The target was a DUF3263 domain-containing protein.

Target sequence: MAELTERDRAVLELEGRGWRTAGAKEQAIRQELGISATRYYQLLNALLDRAEALAHAPVLVNRLRRVRQQRREAR

Starting antibody Fv: VH: QVQLVQSGAEVKKPGASVKVSCKAFGYTSDFFAAHWVRQAPGQGLEWVGWISMVEDDSRYAQKFQGRVTMTRDTSISTAYMELSRLRSDDTAVYYCARIDVANHSGFSSWGQGTMVTVSS VL: DIQMTQSPSSVSASVGDRVTIACQASQYISKNLNWYQQRPGKAPQLLIYAASNLLSGVPSRFSGSGSGTDFTLTINSLQPEDFATYYCQQTGSTPWTFGGGTKLEIK

Here is the predicted structure of the unmutated complex.
Amino acid sequence: MAELTERDRAVLELEGRGWRTAGAKEQAIRQELGISATRYYQLLNALLDRAEALAHAPVLVNRLRRVRQQRREAR
Amino acid sequence: QVQLVQSGAEVKKPGASVKVSCKAFGYTSDFFAAHWVRQAPGQGLEWVGWISMVEDDSRYAQKFQGRVTMTRDTSISTAYMELSRLRSDDTAVYYCARIDVANHSGFSSWGQGTMVTVSS
Amino acid sequence: DIQMTQSPSSVSASVGDRVTIACQASQYISKNLNWYQQRPGKAPQLLIYAASNLLSGVPSRFSGSGSGTDFTLTINSLQPEDFATYYCQQTGSTPWTFGGGTKLEIK
């Protein structure tokens, strides 16, 4: 039953911003979080399964869960 | 939150190098990247570059490319900026800064600044 | 790189006045704009992030507005401690860049 880390919260915050391009987002990920885009998305995907992430950012997490579920169902 | 403490003022001659340190205290688990910003006397703020405290990655503003090197020691939560081939227009206060993720996007924590004076 | 143009470069005002400071980005940055206050001899301090969100502990007389390319910092009922230089900063595209600053002098 682990609380969200500061990095977990930062991932959710960064994901919730509007981004004009994928490149701009990837640069912000590196400069703000110090990690690669690949590592970022691994962390984000794991966060979507956690109740603590839903409690922290309910609108974002619910939206991202729906997108992930739709992609799984469209196969 | 995190508090950033920088090394003391430096006086250097043209052509020398200077290495400035920035040590984080407090909740250092959110010290993901160190940014360096300088301010010449009476002038505005100028971004120098950043270094990851998590991965082996850094990037410098184009005007400093080839003269600046940023390193870190994660075991003591310290970032370093070294500027070589100093010239008089490098005289400035050099700040380290980080983003507090609870307040996101802005530089919410700054070091006290390190005055680097380059004079002949 | 995105250029940030601040105006005016300086302003002289009295305690109790309302002051506005403008910042214009050379490209669309949505709401990715921060405002900093720098008192003489001190490091800059974040006041406002994402164009309009006051950092905890910042007095409510400060407000920010704008989106896209045009942004404004407003100080209502100016206080003596507000004597400082103010900078905007864009975070919409790397490298993150600062405006040239606005020096606020209190008569």

All structures and binding outcomes described here were computed, and none was measured.

The first variant carried VH S52F/VL W96L (each chain numbered sequentially). VH Ser52, in CDR-H2, lay against target Gly34 and hydrogen-bonded to its backbone, while VL Trp96, in CDR-L3, grazed target Gln31. In the prediction, the pair seemed to hurt binding, and the starting design was kept. The variant could not be placed reliably on the target. A phenyl ring may have been too bulky for so close an approach to the backbone, although the VL mutation could also have contributed.

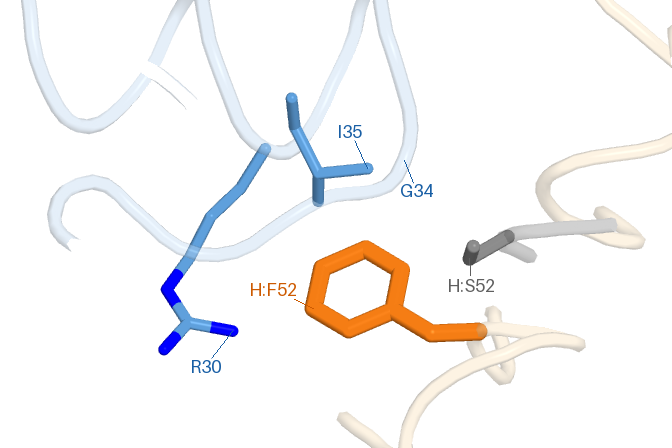
VH S52F near target Arg30, Gly34 and Ile35, with the old side chain gray, the new one orange and target residues blue, as in all close-ups. The close-ups each come from a single predicted structure, whose polar contacts are dashed; the description keeps to bonds found in a majority of the models.

In VH E55N/VL T94H, the replaced VH Glu55 had rested on target Ile35 and hydrogen-bonded to the Ser36 backbone, and VL Thr94 had brushed target Gln27 and Gln31. Grafting these mutations onto the starting design loosened its predicted grip. No dependable complex emerged. Asparagine is shorter than glutamate and might not have reached the same backbone site.

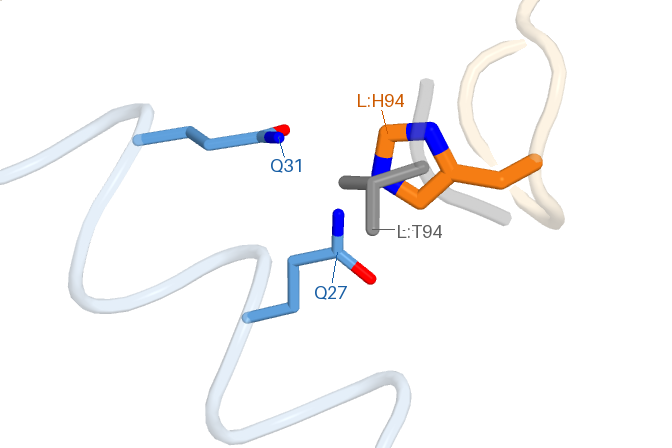
VL T94H beside target Gln27 and Gln31.

VH H35P/S105R removed His35, which hydrogen-bonded to the backbone of target Gln31, and CDR-H3 Ser105, which lightly touched target Arg17 and Glu32. Relative to the best design so far, modelled binding was reduced, and the binding geometry was uncertain. Proline cannot donate a hydrogen bond and may also have distorted the strand at the end of CDR-H1.

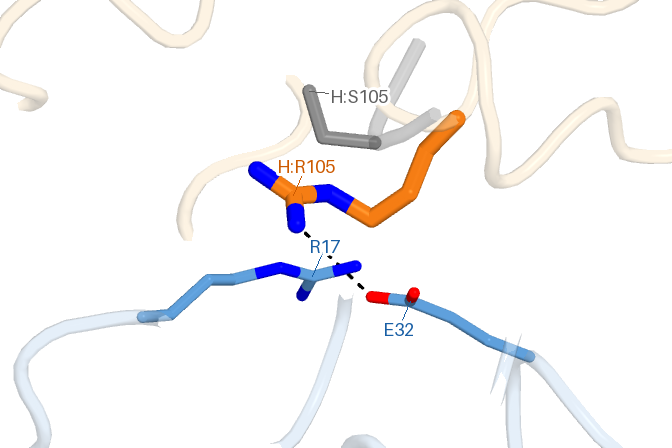
VH S105R beside target Arg17 and Glu32.

VH F32L/S105R combined the same arginine with a mutation of CDR-H1 Phe32, whose ring lay against target Glu6, Arg7 and Leu33. The net effect was weaker predicted binding, with no trustworthy placement. Leucine may have covered this patch less fully than a ring, but S105R, shared with the preceding variant, was an equally plausible cause.

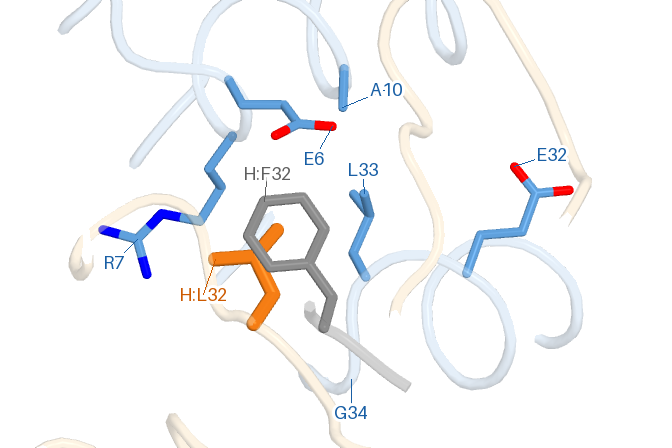
VH F32L among target Glu6, Arg7, Ala10 and Leu33.

VH F32Y/VL Y28E added a hydroxyl to that ring and replaced CDR-L1 Tyr28, which leaned on target Arg20. The pair appeared to help predicted binding greatly, and both mutations were carried forward. VH Tyr32 hydrogen-bonded to the backbone of target Arg7 and contacted Arg7, Glu32 and Leu33, whereas VL Glu28 only skimmed target Arg20. VH Val101 gained contact with target Glu13, the VH Ser105 backbone bonded to target Glu32, and VH Asp30 lost its packing against target Glu6. Either the new hydrogen bonds or a longer-range attraction between glutamate and arginine could have been responsible.

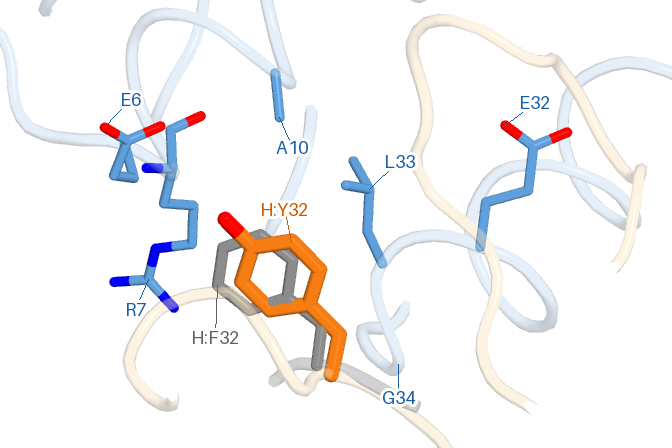
VH F32Y among target Arg7, Glu32 and Leu33.

VH S52I/I99V altered the serine bonded to target Gly34 and shortened CDR-H3 Ile99, which sat against target Glu32. Adding these mutations to the best design so far sharply loosened its modelled hold, and they were discarded. The new contacts could not be assigned with confidence. Isoleucine, like phenylalanine, lacks the serine hydroxyl and may have crowded the target backbone.

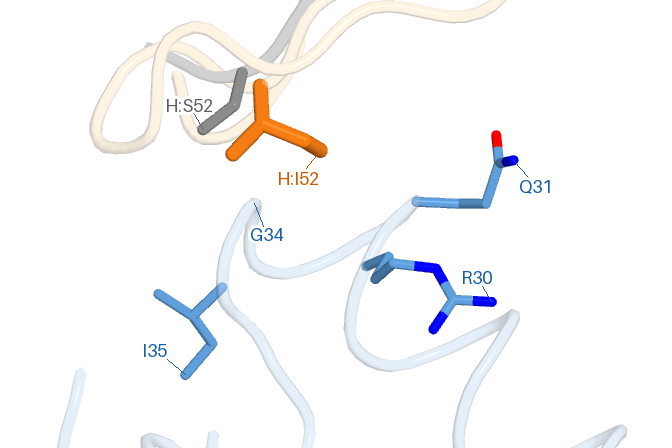
VH S52I, superimposed on the earlier design's pose, near target Arg30, Gln31, Gly34 and Ile35.

VH W50T/V101S changed Trp50, which covered target Arg30 and Gln31, and Val101, which contacted target Ala10, Glu13, Glu32 and Leu33 and bonded through its backbone to target Arg17. This variant was predicted to bind far more weakly than the best design so far, and it had no well-defined pose. Two smaller, polar side chains probably gave up much of the nonpolar packing, although their separate costs were unknown.

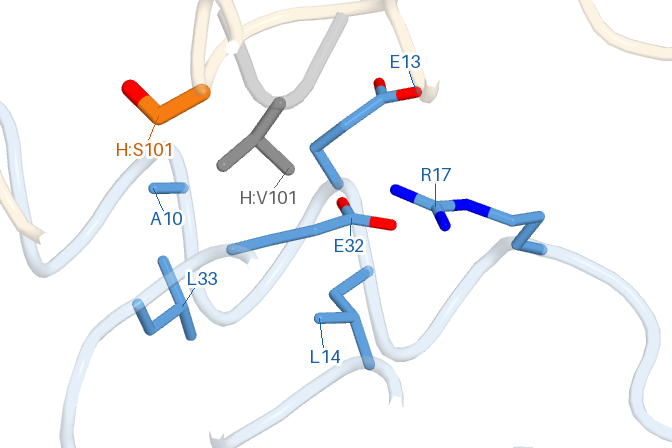
VH V101S, superimposed on the earlier design's pose, among target Ala10, Glu13, Arg17 and Leu33.

VH E55D/I99L shortened the glutamate that met target Ile35 and Ser36 and moved the branch point of the side chain on target Glu32. The result was a large drop in computed binding, and neither mutation was retained. No reliable structure was obtained. Because charge and hydrophobicity were essentially preserved, reach or shape seemed to matter at one or both positions.

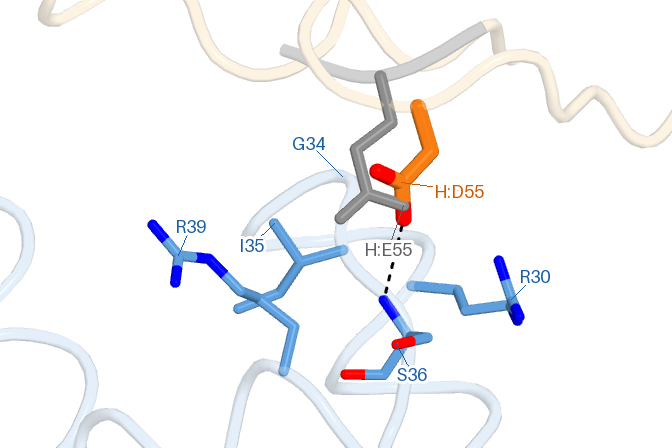
VH E55D near target Arg30, Ile35, Ser36 and Arg39.

VH Y32F/VL L55A removed the hydroxyl from the tyrosine bonded to the target Arg7 backbone and trimmed CDR-L2 Leu55, which had no persistent target contact. The combination seemed to help modelled binding and became the best design so far. VH Phe32 lay against target Arg7, Ala10 and Leu33, VH Asp30 returned to target Glu6, and the VH Ser105 backbone bond to target Glu32 disappeared. These contacts did not readily explain the gain. The design now differed from the start only by VL Y28E/L55A, so its advantage over the start did not require VH Tyr32.

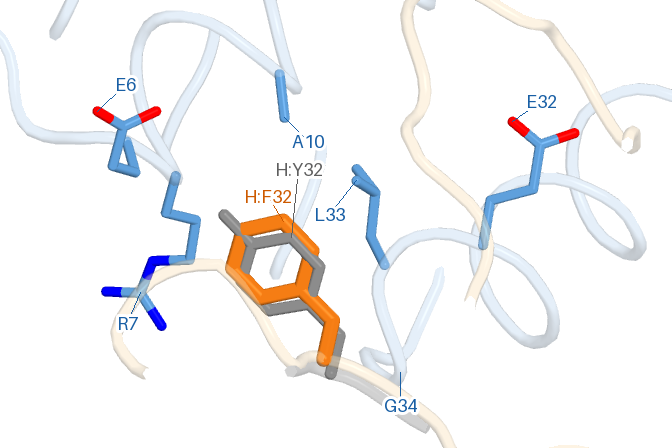
VH Y32F among target Glu6, Arg7, Ala10 and Leu33.

VH V54Q/A102R replaced CDR-H2 Val54, which rested on target Ile35, and CDR-H3 Ala102, which scarcely reached target Glu13. Grafting the pair onto the best design so far tightened its predicted grip, and both were kept. VH Gln54 preserved the Ile35 contact and added hydrogen bonds to target Arg7 and the Leu33 backbone, while VH Arg102 lay along target Glu13. VH Phe32 also gained contact with target Glu6, and VH Ser105 packed against and bonded to target Glu32 as VH Val101 withdrew from it. An amide able to both donate and accept hydrogen bonds probably suited its site, and a positive charge plausibly complemented the acidic helix face, but neither mutation was tested alone.

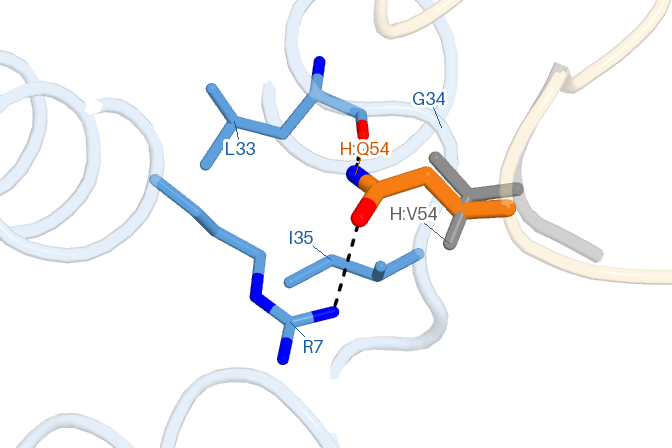
VH V54Q near target Arg7, Leu33, Gly34 and Ile35.

VH F32Y/Q54V changed the ring contacting target Glu6, Arg7, Ala10 and Leu33 and reverted the glutamine that bridged target Arg7 and Leu33. Compared with the best design so far, expected binding fell. VH Tyr32 bonded to the backbones of target Glu6 and Arg7, but VH Val54 retained only the contact with target Ile35. The tyrosine's hydrogen bonds apparently did not make up for those of the glutamine.

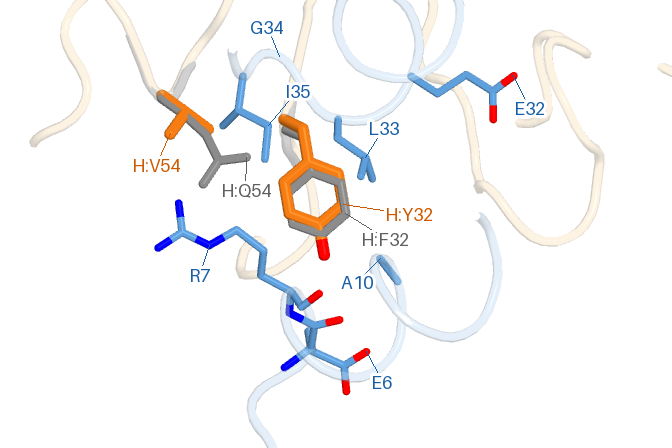
VH F32Y/Q54V with target Glu6, Arg7, Leu33 and Ile35.

VH Y27F/S52M removed two hydroxyls, from CDR-H1 Tyr27, which hydrogen-bonded to target Glu6, and from Ser52, which bonded to the target Gly34 backbone. In short, the mutations greatly reduced predicted binding and were dropped. VH Phe27 hardly met target Glu6, which gained a salt bridge with VH Arg98. VH Met52 spread over target Arg30, Gly34 and Ile35 without the serine's bond, and the hydrogen bonds of VH Gln54 and the VH Ser105 backbone were also lost. Bulk at VH position 52 may therefore have displaced neighbouring interactions.

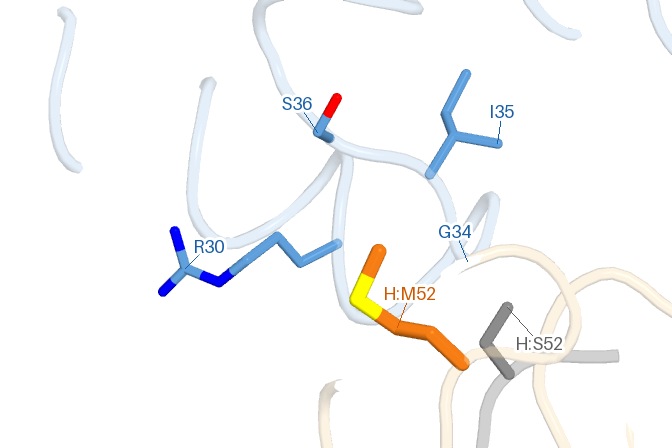
VH S52M near target Arg30, Gly34, Ile35 and Ser36.

VH F32Y/Q54L again modified the ring on target Arg7 and Leu33, this time with leucine replacing the glutamine bonded to those residues. The pair seemed to hurt computed binding and was not adopted. VH Tyr32 bonded to the target Arg7 backbone, and VH Leu54, like valine, merely touched target Ile35. A larger nonpolar side chain appeared to be no substitute for the amide, although the tyrosine confounded both comparisons.

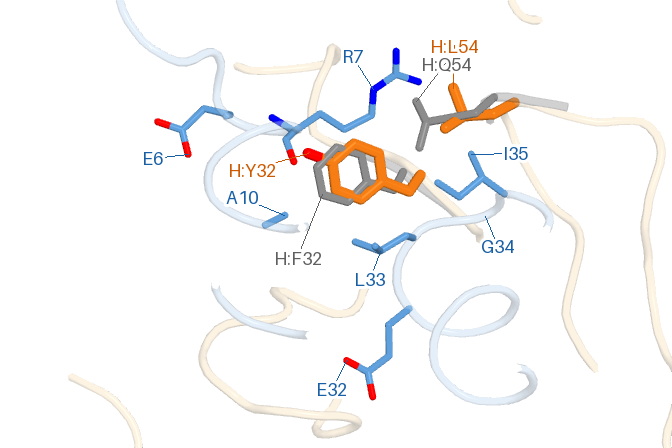
VH F32Y/Q54L with target Arg7, Ala10, Leu33 and Ile35.

VH F32Y/R102K paired the same ring mutation with lysine in place of the arginine lying along target Glu13. Introducing both into the best design so far weakened its modelled hold. VH Lys102 made only marginal contact with target Glu13, and VH Tyr32 bonded to the target Arg7 backbone but no longer packed against Glu6 or Ala10. Positive charge alone may have been insufficient without the broad guanidinium group, or the reduced ring packing may have been to blame.

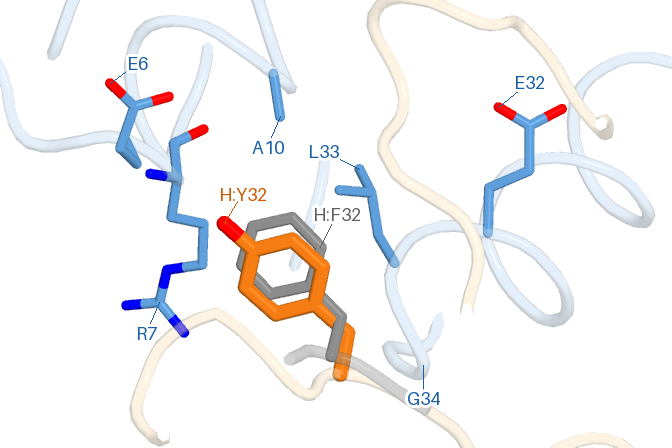
VH F32Y among target Glu6, Arg7, Ala10 and Leu33.

VH F32Y/V101I combined the tyrosine with enlargement of Val101, which contacted target Ala10, Glu13 and Leu14. Relative to the best design so far, predicted binding declined, and the variant was set aside. VH Ile101 kept the backbone bond to target Arg17 and additionally reached target Glu32 and Leu33, and VH Tyr32 bonded to the target Glu6 and Arg7 backbones. However, VH Asp30 lost its packing against target Glu6, and VH Ser105 its backbone bond to target Glu32. The added bulk may have disturbed the surrounding fit.

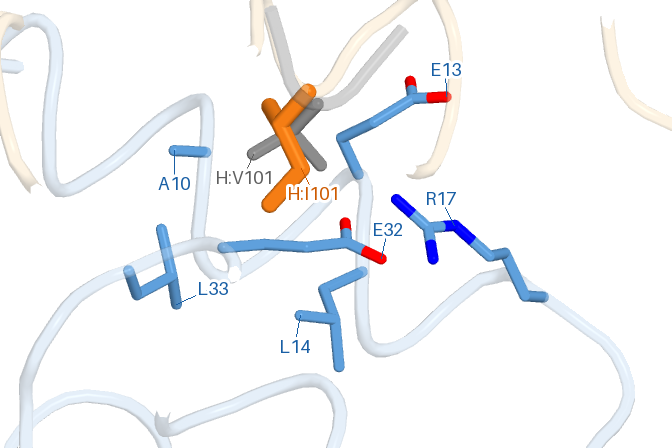
VH V101I among target Ala10, Glu13, Leu14, Glu32 and Leu33.

VH S29Y/S52D replaced Ser29, which touched target Glu6, and Ser52, the partner of target Gly34. The effect was a steep reduction in predicted binding, and no credible pose was found. Aspartate normally cannot donate a side-chain hydrogen bond and may have been costly to bury against the backbone, while tyrosine may have crowded target Glu6.

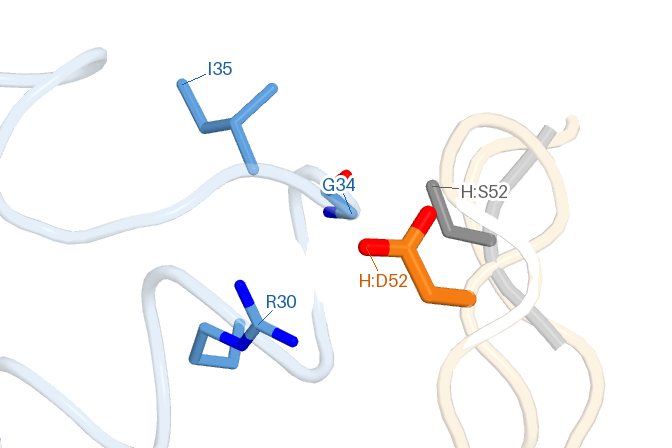
VH S52D near target Arg30, Gly34 and Ile35.

The best design overall carried VH V54Q/A102R and VL Y28E/L55A, with VH Phe32 restored. It was predicted to bind far better than the starting design, through a confidently modelled interface.

Final sequence: VH: QVQLVQSGAEVKKPGASVKVSCKAFGYTSDFFAAHWVRQAPGQGLEWVGWISMQEDDSRYAQKFQGRVTMTRDTSISTAYMELSRLRSDDTAVYYCARIDVRNHSGFSSWGQGTMVTVSS VL: DIQMTQSPSSVSASVGDRVTIACQASQEISKNLNWYQQRPGKAPQLLIYAASNLASGVPSRFSGSGSGTDFTLTINSLQPEDFATYYCQQTGSTPWTFGGGTKLEIK

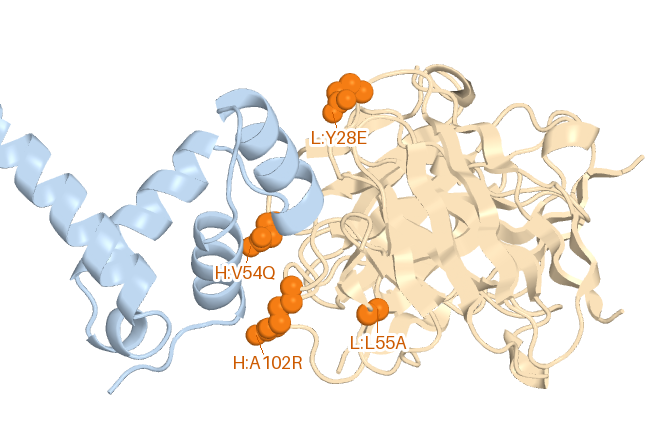
The final complex, with the target pale blue, the binder pale orange and side chains that differ from the start shown as orange spheres.

Taken together, the predictions favored an interface carried mainly by VH. In CDR-H1, this meant Tyr27 bonded to target Glu6, Phe32 over target Arg7, Ala10 and Leu33, and His35 at the target Gln31 backbone. In CDR-H2, they favored a small hydroxyl at position 52, an amide at 54 and a full-length glutamate at 55, all bonding to the target backbone from Leu33 to Ser36, with VH Trp50 covering target Arg30 and VH Asp57 forming a salt bridge to it. In CDR-H3, they favored branched nonpolar Ile99 and Val101, Arg102 against target Glu13 and Ser105 against target Glu32. VL supplied Trp96 at target Gln31, and VL Glu28 and Ala55 were jointly beneficial despite little direct contact.

Because mutations came in pairs, individual preferences remained inferences. With that caveat, the predictions argued against bulk or negative charge at VH 52, shorter residues at VH 55, reshaping VH 99 or 101, and replacing VH His35 or either interface tryptophan. They also disfavored arginine at VH 105 and, in the later designs, tyrosine at VH 32, whose extra hydrogen bonds did not reliably bring stronger predicted binding.